# Fitting a minibinder to VPS25

The surface covered by this binder on vacuolar protein-sorting-associated protein 25 (VPS25) combines a helical patch of phenylalanines and prolines, an adjoining, largely polar loop, and an outlying arginine. Every statement about binding here traces back to a computed assessment of a predicted structure, with nothing measured.

Target: MTDSALPSYYPEFYSFPPFFTRQPNAASWSSQLSQWRAFILAYCRAHKIWRLNLLDALDSPLFHNKAINRKLPLPVIREIITDLTASSNAEWTSPDKSAAYIFWRTPDDFATLLYTYLDDTGQKGTVLTLHELTDGDNTTSQEWYGMEQAMLVRCLNVLVKRGVAQVFSVGEDKGVKVW

Starting minibinder, 63 residues: MSEEFKEYYEYAKERLRKYGLSEEEVKEYAEEIIDRIEWDVFVLKDPSNPKEKVEKYVKELLE

Predicted structure:
């Protein structure tokens, strides 16, 4: 009986034990890296994992396939996450590389989603708090809902650079206005 | 590990024992070597002799 119960975003390679061993050939590594990148992003998106703690994740289904007794080693995980930072799909939270923010859409792509939402809902010219965007009653269906505020600021700063937004302090919170 | 690679796993262990490794290390390196060879065979379709691949990967890991 085949194990067909895995979510569709799991790669076919997940059941192939060599997938969990860092391949030495450059072309093989490029392919392996591409698969791992896509899996990490899809997994974090499905589980709403904005901050990936690497030590906690070592024993999770993301990096440990218990059915075939294979685990991806921590140094390889760090190599993959570092590659994700180069494409703006991750950001290390500290120099010790113990945890990373995961942007399964880049900050630039999230910025476009945020702007489109505010435009579509007639909220250009209004001030919203960052809490309204991540925790508000009107945003529960949005892909960025529940994002950590440091990550949201990263995305909003893209809009500031585009010349269509301003981020500012409102008491102890932050607000954003787009135009 | 597929049945067809069991022979090469045992061969890899034999070669690794000559480097003064513990039996636990021998098993770990042999497993890694077979994982590399299986990728080469099944993904890259590399027709090379698997014993030659064992020799190559033993050298890369230990020399």

The binder's second helix supplied most of the interface. Its W39 sat among target residues F13, F16, P18, F19, Q23, S28 and Q32, while E31 and D35 formed salt bridges with the target's R70. Each trial mutated the current lead, initially this starting design.

## The middle of helix 2

Under R36->E, the first trial, interaction with the target was predicted to be strongly disfavoured. Like the arginine, the glutamate lay against the target's P24, but the binder's W39 lost its contact with F13 and its hydrogen bond to S28. New contacts with S28 and S31 apparently did not compensate. A carboxylate may be a poor cover for a nonpolar proline ring.

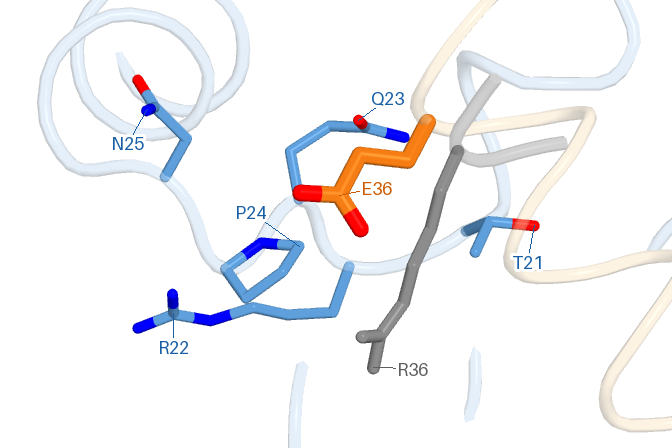
R36->E near target residues T21 to N25, with the old side chain gray, the new one orange and the target's residues blue. Each close-up shows one of several predicted models, with close polar atoms joined by dashes; a bond that most other predictions lack is treated as absent in the text.

Predicted binding after E38->D was worse than that of the current lead. The glutamate had only grazed the target's F16 and P18. The shorter aspartate settled against P18, perhaps bringing charge too near a nonpolar surface, and the binder's V43 lost contact with F13.

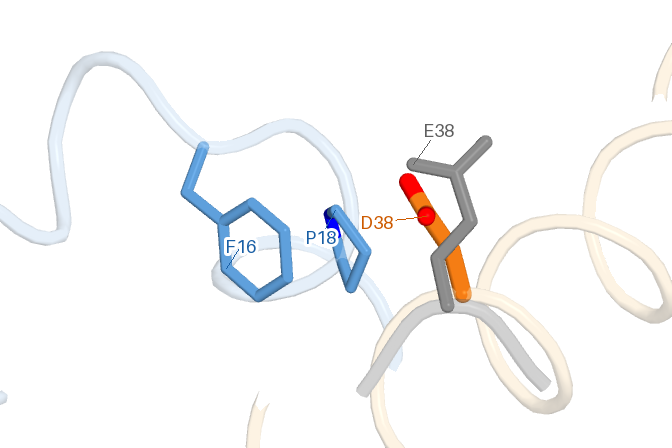
E38->D beside target residues F16 and P18.

The model suggested that D35->L with V43->I left affinity far lower than before. The binder's D35 had touched P18, hydrogen-bonded to T21 and paired with R70, while V43 rested on F13 and F16. Leucine cannot make those polar bonds, and isoleucine adds bulk, but no reliable pose emerged to show which mattered.

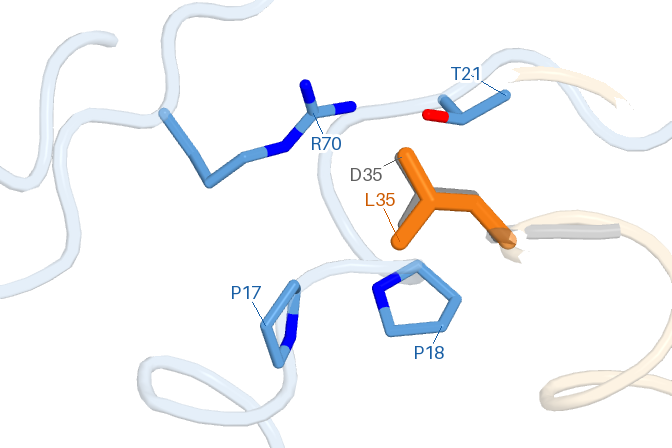
D35->L with target residues P17, P18, T21 and R70.

With E31->K and D35->T, the predicted interaction was heavily disfavoured. The pair removed both acidic partners of the target's R70 and put a positive charge in place of one. Repulsion is plausible, although the model could not place this binder with confidence.

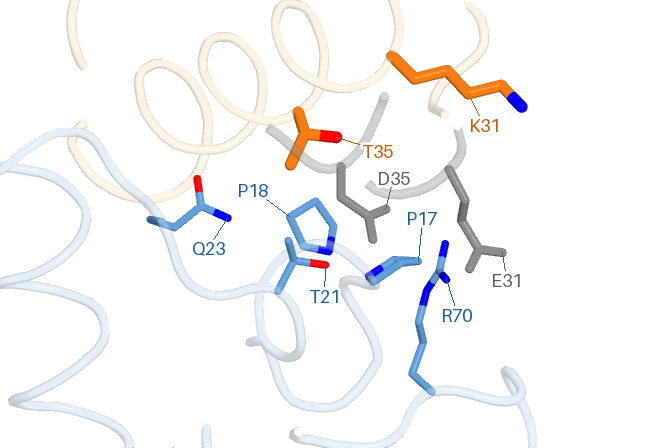
E31->K and D35->T near target residues P18, T21, Q23 and R70.

## Helix 3 and the flanks of helix 2

Computed binding after Y57->L fell below that of the current lead. The tyrosine had reached from helix 3 to the target's P24, whereas leucine found no lasting contact. The binder's E32 also came away from T21.

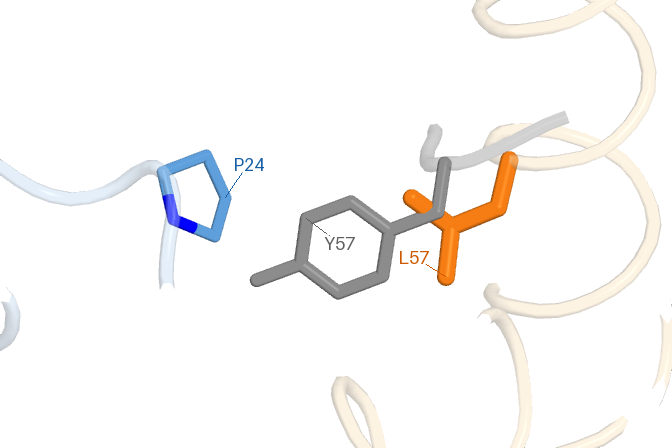
Y57->L beside the target's P24.

Y57->W, the model suggested, left affinity about where it was. Tryptophan kept the P24 contact, even though the binder's E32 again lost T21. That points to a large aromatic ring reaching the proline as the feature leucine lacked.

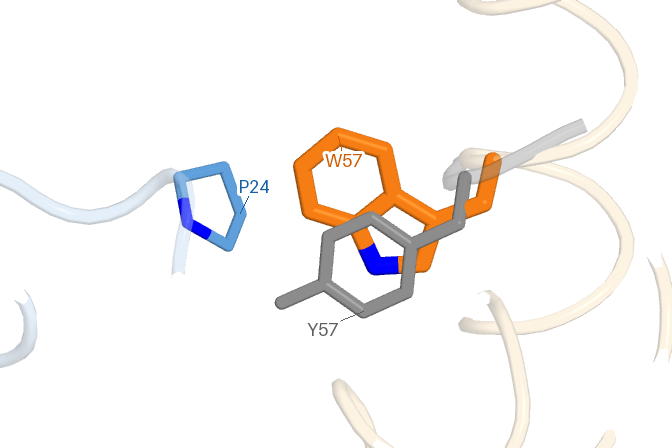
Y57->W beside the target's P24.

Back on helix 2, E38->Y was predicted to disfavour the interaction sharply. A flexible side chain at the edge of the target's F16 and P18 became a bulky ring. It may not have fitted, but without a dependable pose the contacts offered no explanation.

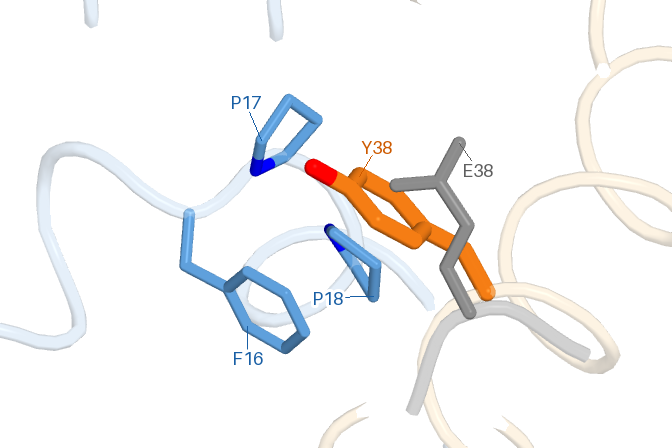
E38->Y with target residues F16, P17 and P18.

Modelled binding after D35->Q with E60->L was much worse than that of the current lead. One mutation lengthened and neutralised the partner of the target's T21 and R70, and the other replaced a helix 3 glutamate that skimmed P24. The docking was uncertain, and the two effects could not be separated.

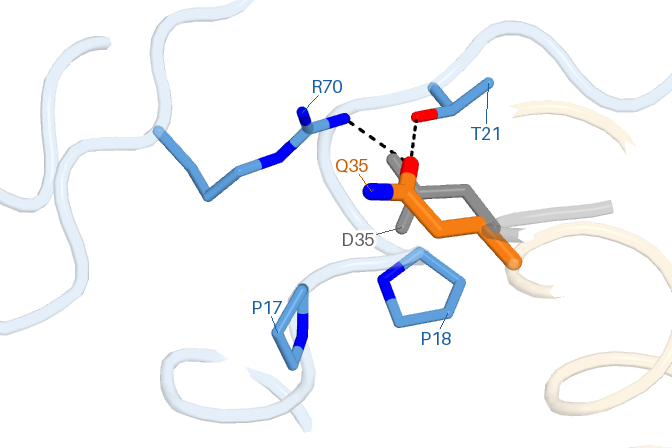
D35->Q near target residues P17, P18, T21 and R70.

The model put affinity after E60->V lower than before. Valine lost even the faint contact with the target's P24, and the binder's E32 parted from T21. Such small changes hardly explain the result, though valine's low helix propensity might have contributed.

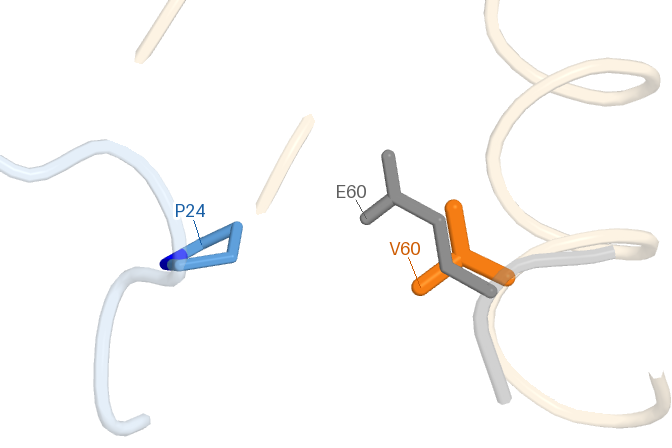
E60->V near the target's P24.

## Facing the target's T21 to N25 loop

Under R36->I, the predicted interaction was favoured, and this variant became the current lead. Isoleucine touched the target's P24 just as arginine had, with no contacts changing elsewhere. Taken with the glutamate trial, this suggests that the proline is better covered by a hydrocarbon side chain than by a charged one.

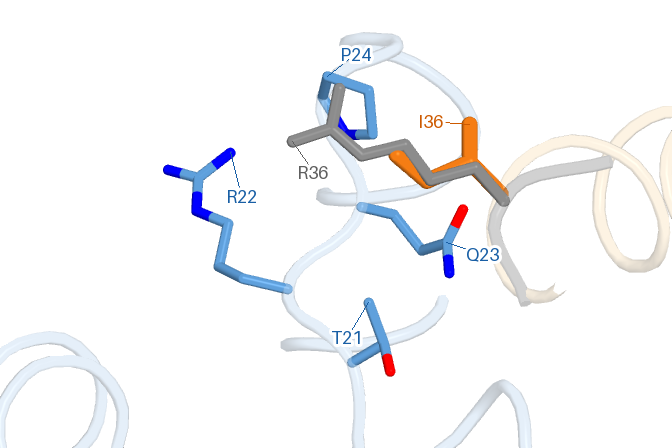
R36->I with target residues T21, R22, Q23 and P24.

Predicted binding after D35->N was on par with that of the current lead, which kept its aspartate. Asparagine stayed against the target's P18 and T21, trading the T21 hydrogen bond and R70 salt bridge for a backbone hydrogen bond with Q23. The binder's E31 also packed less against R70. The charge at position 35 therefore seemed dispensable when size and polarity were preserved.

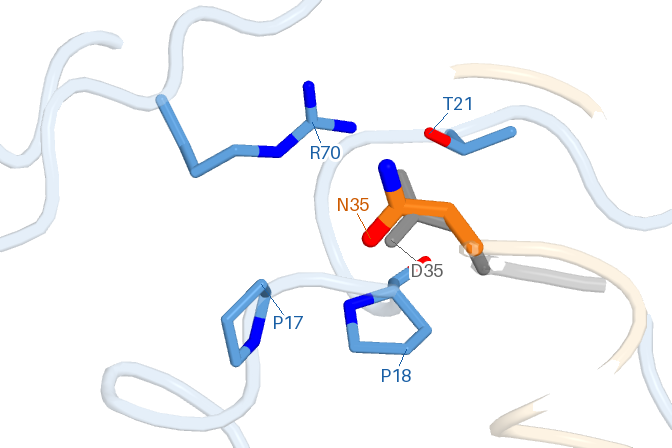
D35->N among target residues P17, P18, T21 and R70.

## The aromatic patch and its rim

The model suggested that E38->Q with W39->F lowered affinity. Glutamine moved onto the target's P18, but phenylalanine no longer reached F13 or F19 and could not hydrogen-bond to S28. The binder's V43 lost F16, while L44 gained A27 and S28. The smaller ring is a plausible cause, though neither mutation was tried alone.

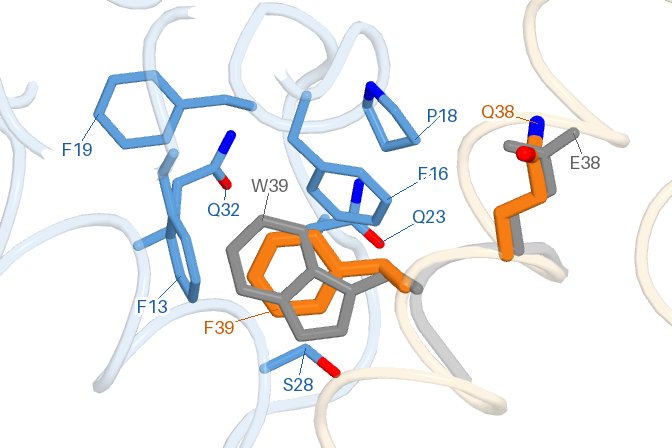
E38->Q and W39->F with target residues F13, F16, P18, F19, Q23, S28 and Q32.

With D40->E and F42->L, the interaction was predicted to be favoured, and both mutations joined I36 in the current lead. Aspartate had only brushed the target's S28, while the longer glutamate reached N25 and hydrogen-bonded to it. Leucine gave up most of phenylalanine's contact with F16.

Elsewhere on the binder, D35 gained a backbone hydrogen bond with Q23, E38 settled on P18, and W39 added S31 while losing its S28 hydrogen bond. The helix may have seated itself better, but the credit belongs to the pair.

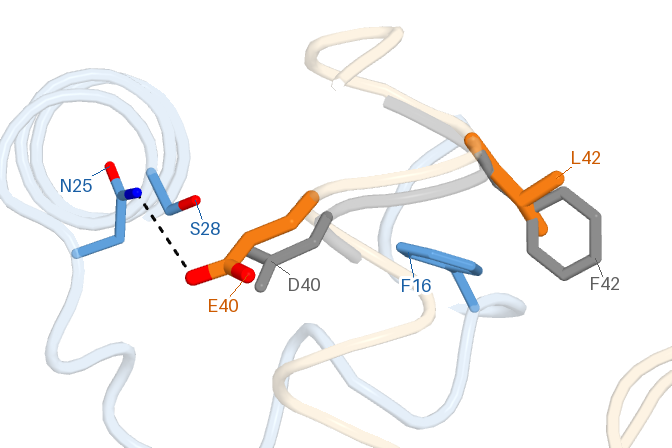
D40->E and F42->L with target residues F16, N25 and S28.

Computed binding after E40->P with Y57->L was far worse than that of the current lead. Proline lost the bond to the target's N25, leaving only glancing contact with Q23 and S28, and leucine again failed to hold P24. The binder's E31 also lost packing against R70. Y57->L had already scored poorly alone, and proline probably added strain to helix 2.

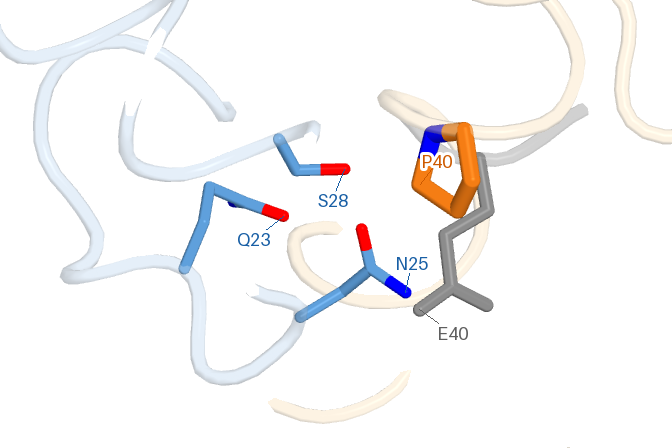
E40->P near target residues Q23, N25 and S28.

W39->T with L44->N left modelled affinity far lower than before. Threonine touched and hydrogen-bonded to the target's Q23 but abandoned the rest of the tryptophan's site. Asparagine exchanged leucine's packing on A27 and S28 for a hydrogen bond to S28, and the binder's D35 and E40 lost their bonds to Q23 and N25. The new polar bonds seemed a poor substitute for broad nonpolar burial.

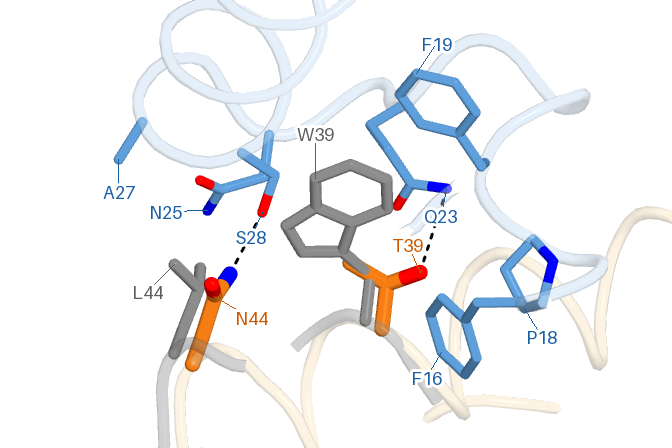
W39->T and L44->N with target residues F16, P18, F19, Q23, N25, A27 and S28.

## Around R70 and S28

Under E31->Q, the predicted interaction was essentially unaffected, and the current lead stayed as it was. Glutamine still lay against the target's R70 without the salt bridge, suggesting that this ion pair added little while the binder's D35 supplied another.

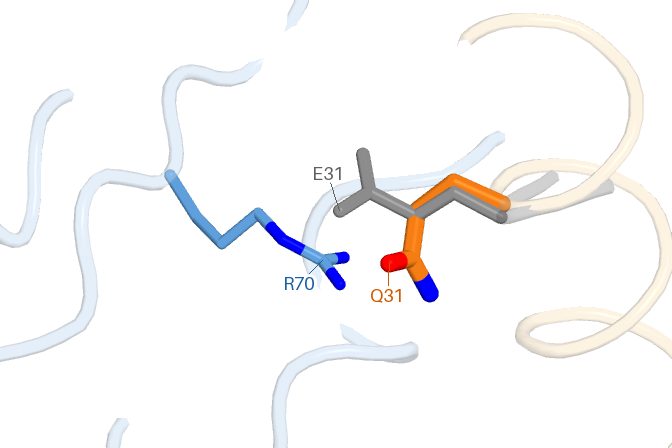
E31->Q beside the target's R70.

Modelled binding after E31->M with L44->T was also level with that of the current lead, and neither was kept. Methionine scarcely met the target's R70, and threonine swapped packing on A27 and S28 for a hydrogen bond to S28. The binder's E38 gained F16, while E40 lost its bond to N25. Both mutated positions looked tolerant, although opposing effects could have cancelled.

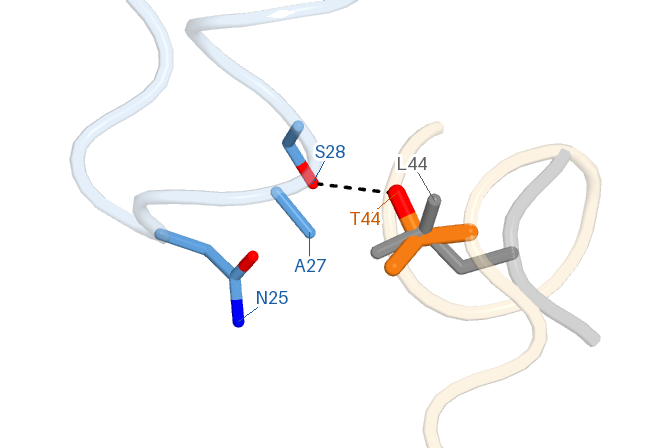
L44->T near target residues N25, A27 and S28.

The model suggested that D35->Q, this time alone, left affinity lower than before. Glutamine kept the contacts with the target's P18, T21 and Q23, added P17, and replaced the R70 salt bridge with a hydrogen bond. However, the binder's E31 lost R70 altogether. Since neutral asparagine had been tolerated, the extra length was a likelier problem than the missing charge.

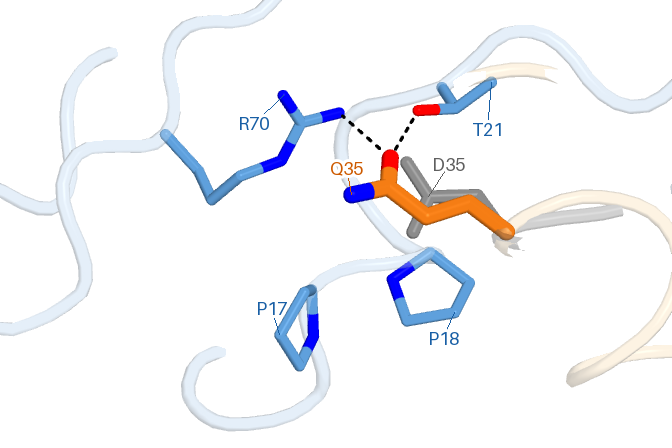
D35->Q among target residues P17, P18, T21 and R70.

## The interface as a whole

The best design carried R36->I, D40->E and F42->L. It had a confidently modelled interface and was predicted to bind far better than the starting design.

Final sequence: MSEEFKEYYEYAKERLRKYGLSEEEVKEYAEEIIDIIEWEVLVLKDPSNPKEKVEKYVKELLE

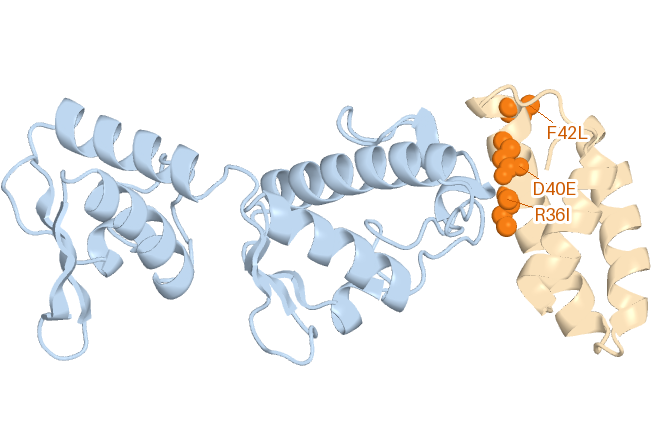
The final complex, with the target pale blue, the binder pale orange and the side chains that differ from the start as orange spheres.

The predictions favour a binder with tryptophan at 39 spanning the target's F13, F16, P18 and F19, supported by valine at 43, though neither position was varied alone. The target's P24 is best served by a nonpolar side chain such as isoleucine at 36 and a large aromatic at 57. Position 35 suits a short polar residue, aspartate or asparagine, beside the target's P18 and T21. Glutamate at 40, reaching N25, is favoured together with leucine at 42, while 31 and perhaps 44 allow more freedom.

The same predictions argue against glutamate at 36, glutamine at 35, leucine at 57, and replacing the peripheral glutamates with aspartate or tyrosine at 38 or valine at 60. On the evidence of paired mutations, they also discourage a smaller side chain at 39, proline at 40, and removing both acids that face the target's R70.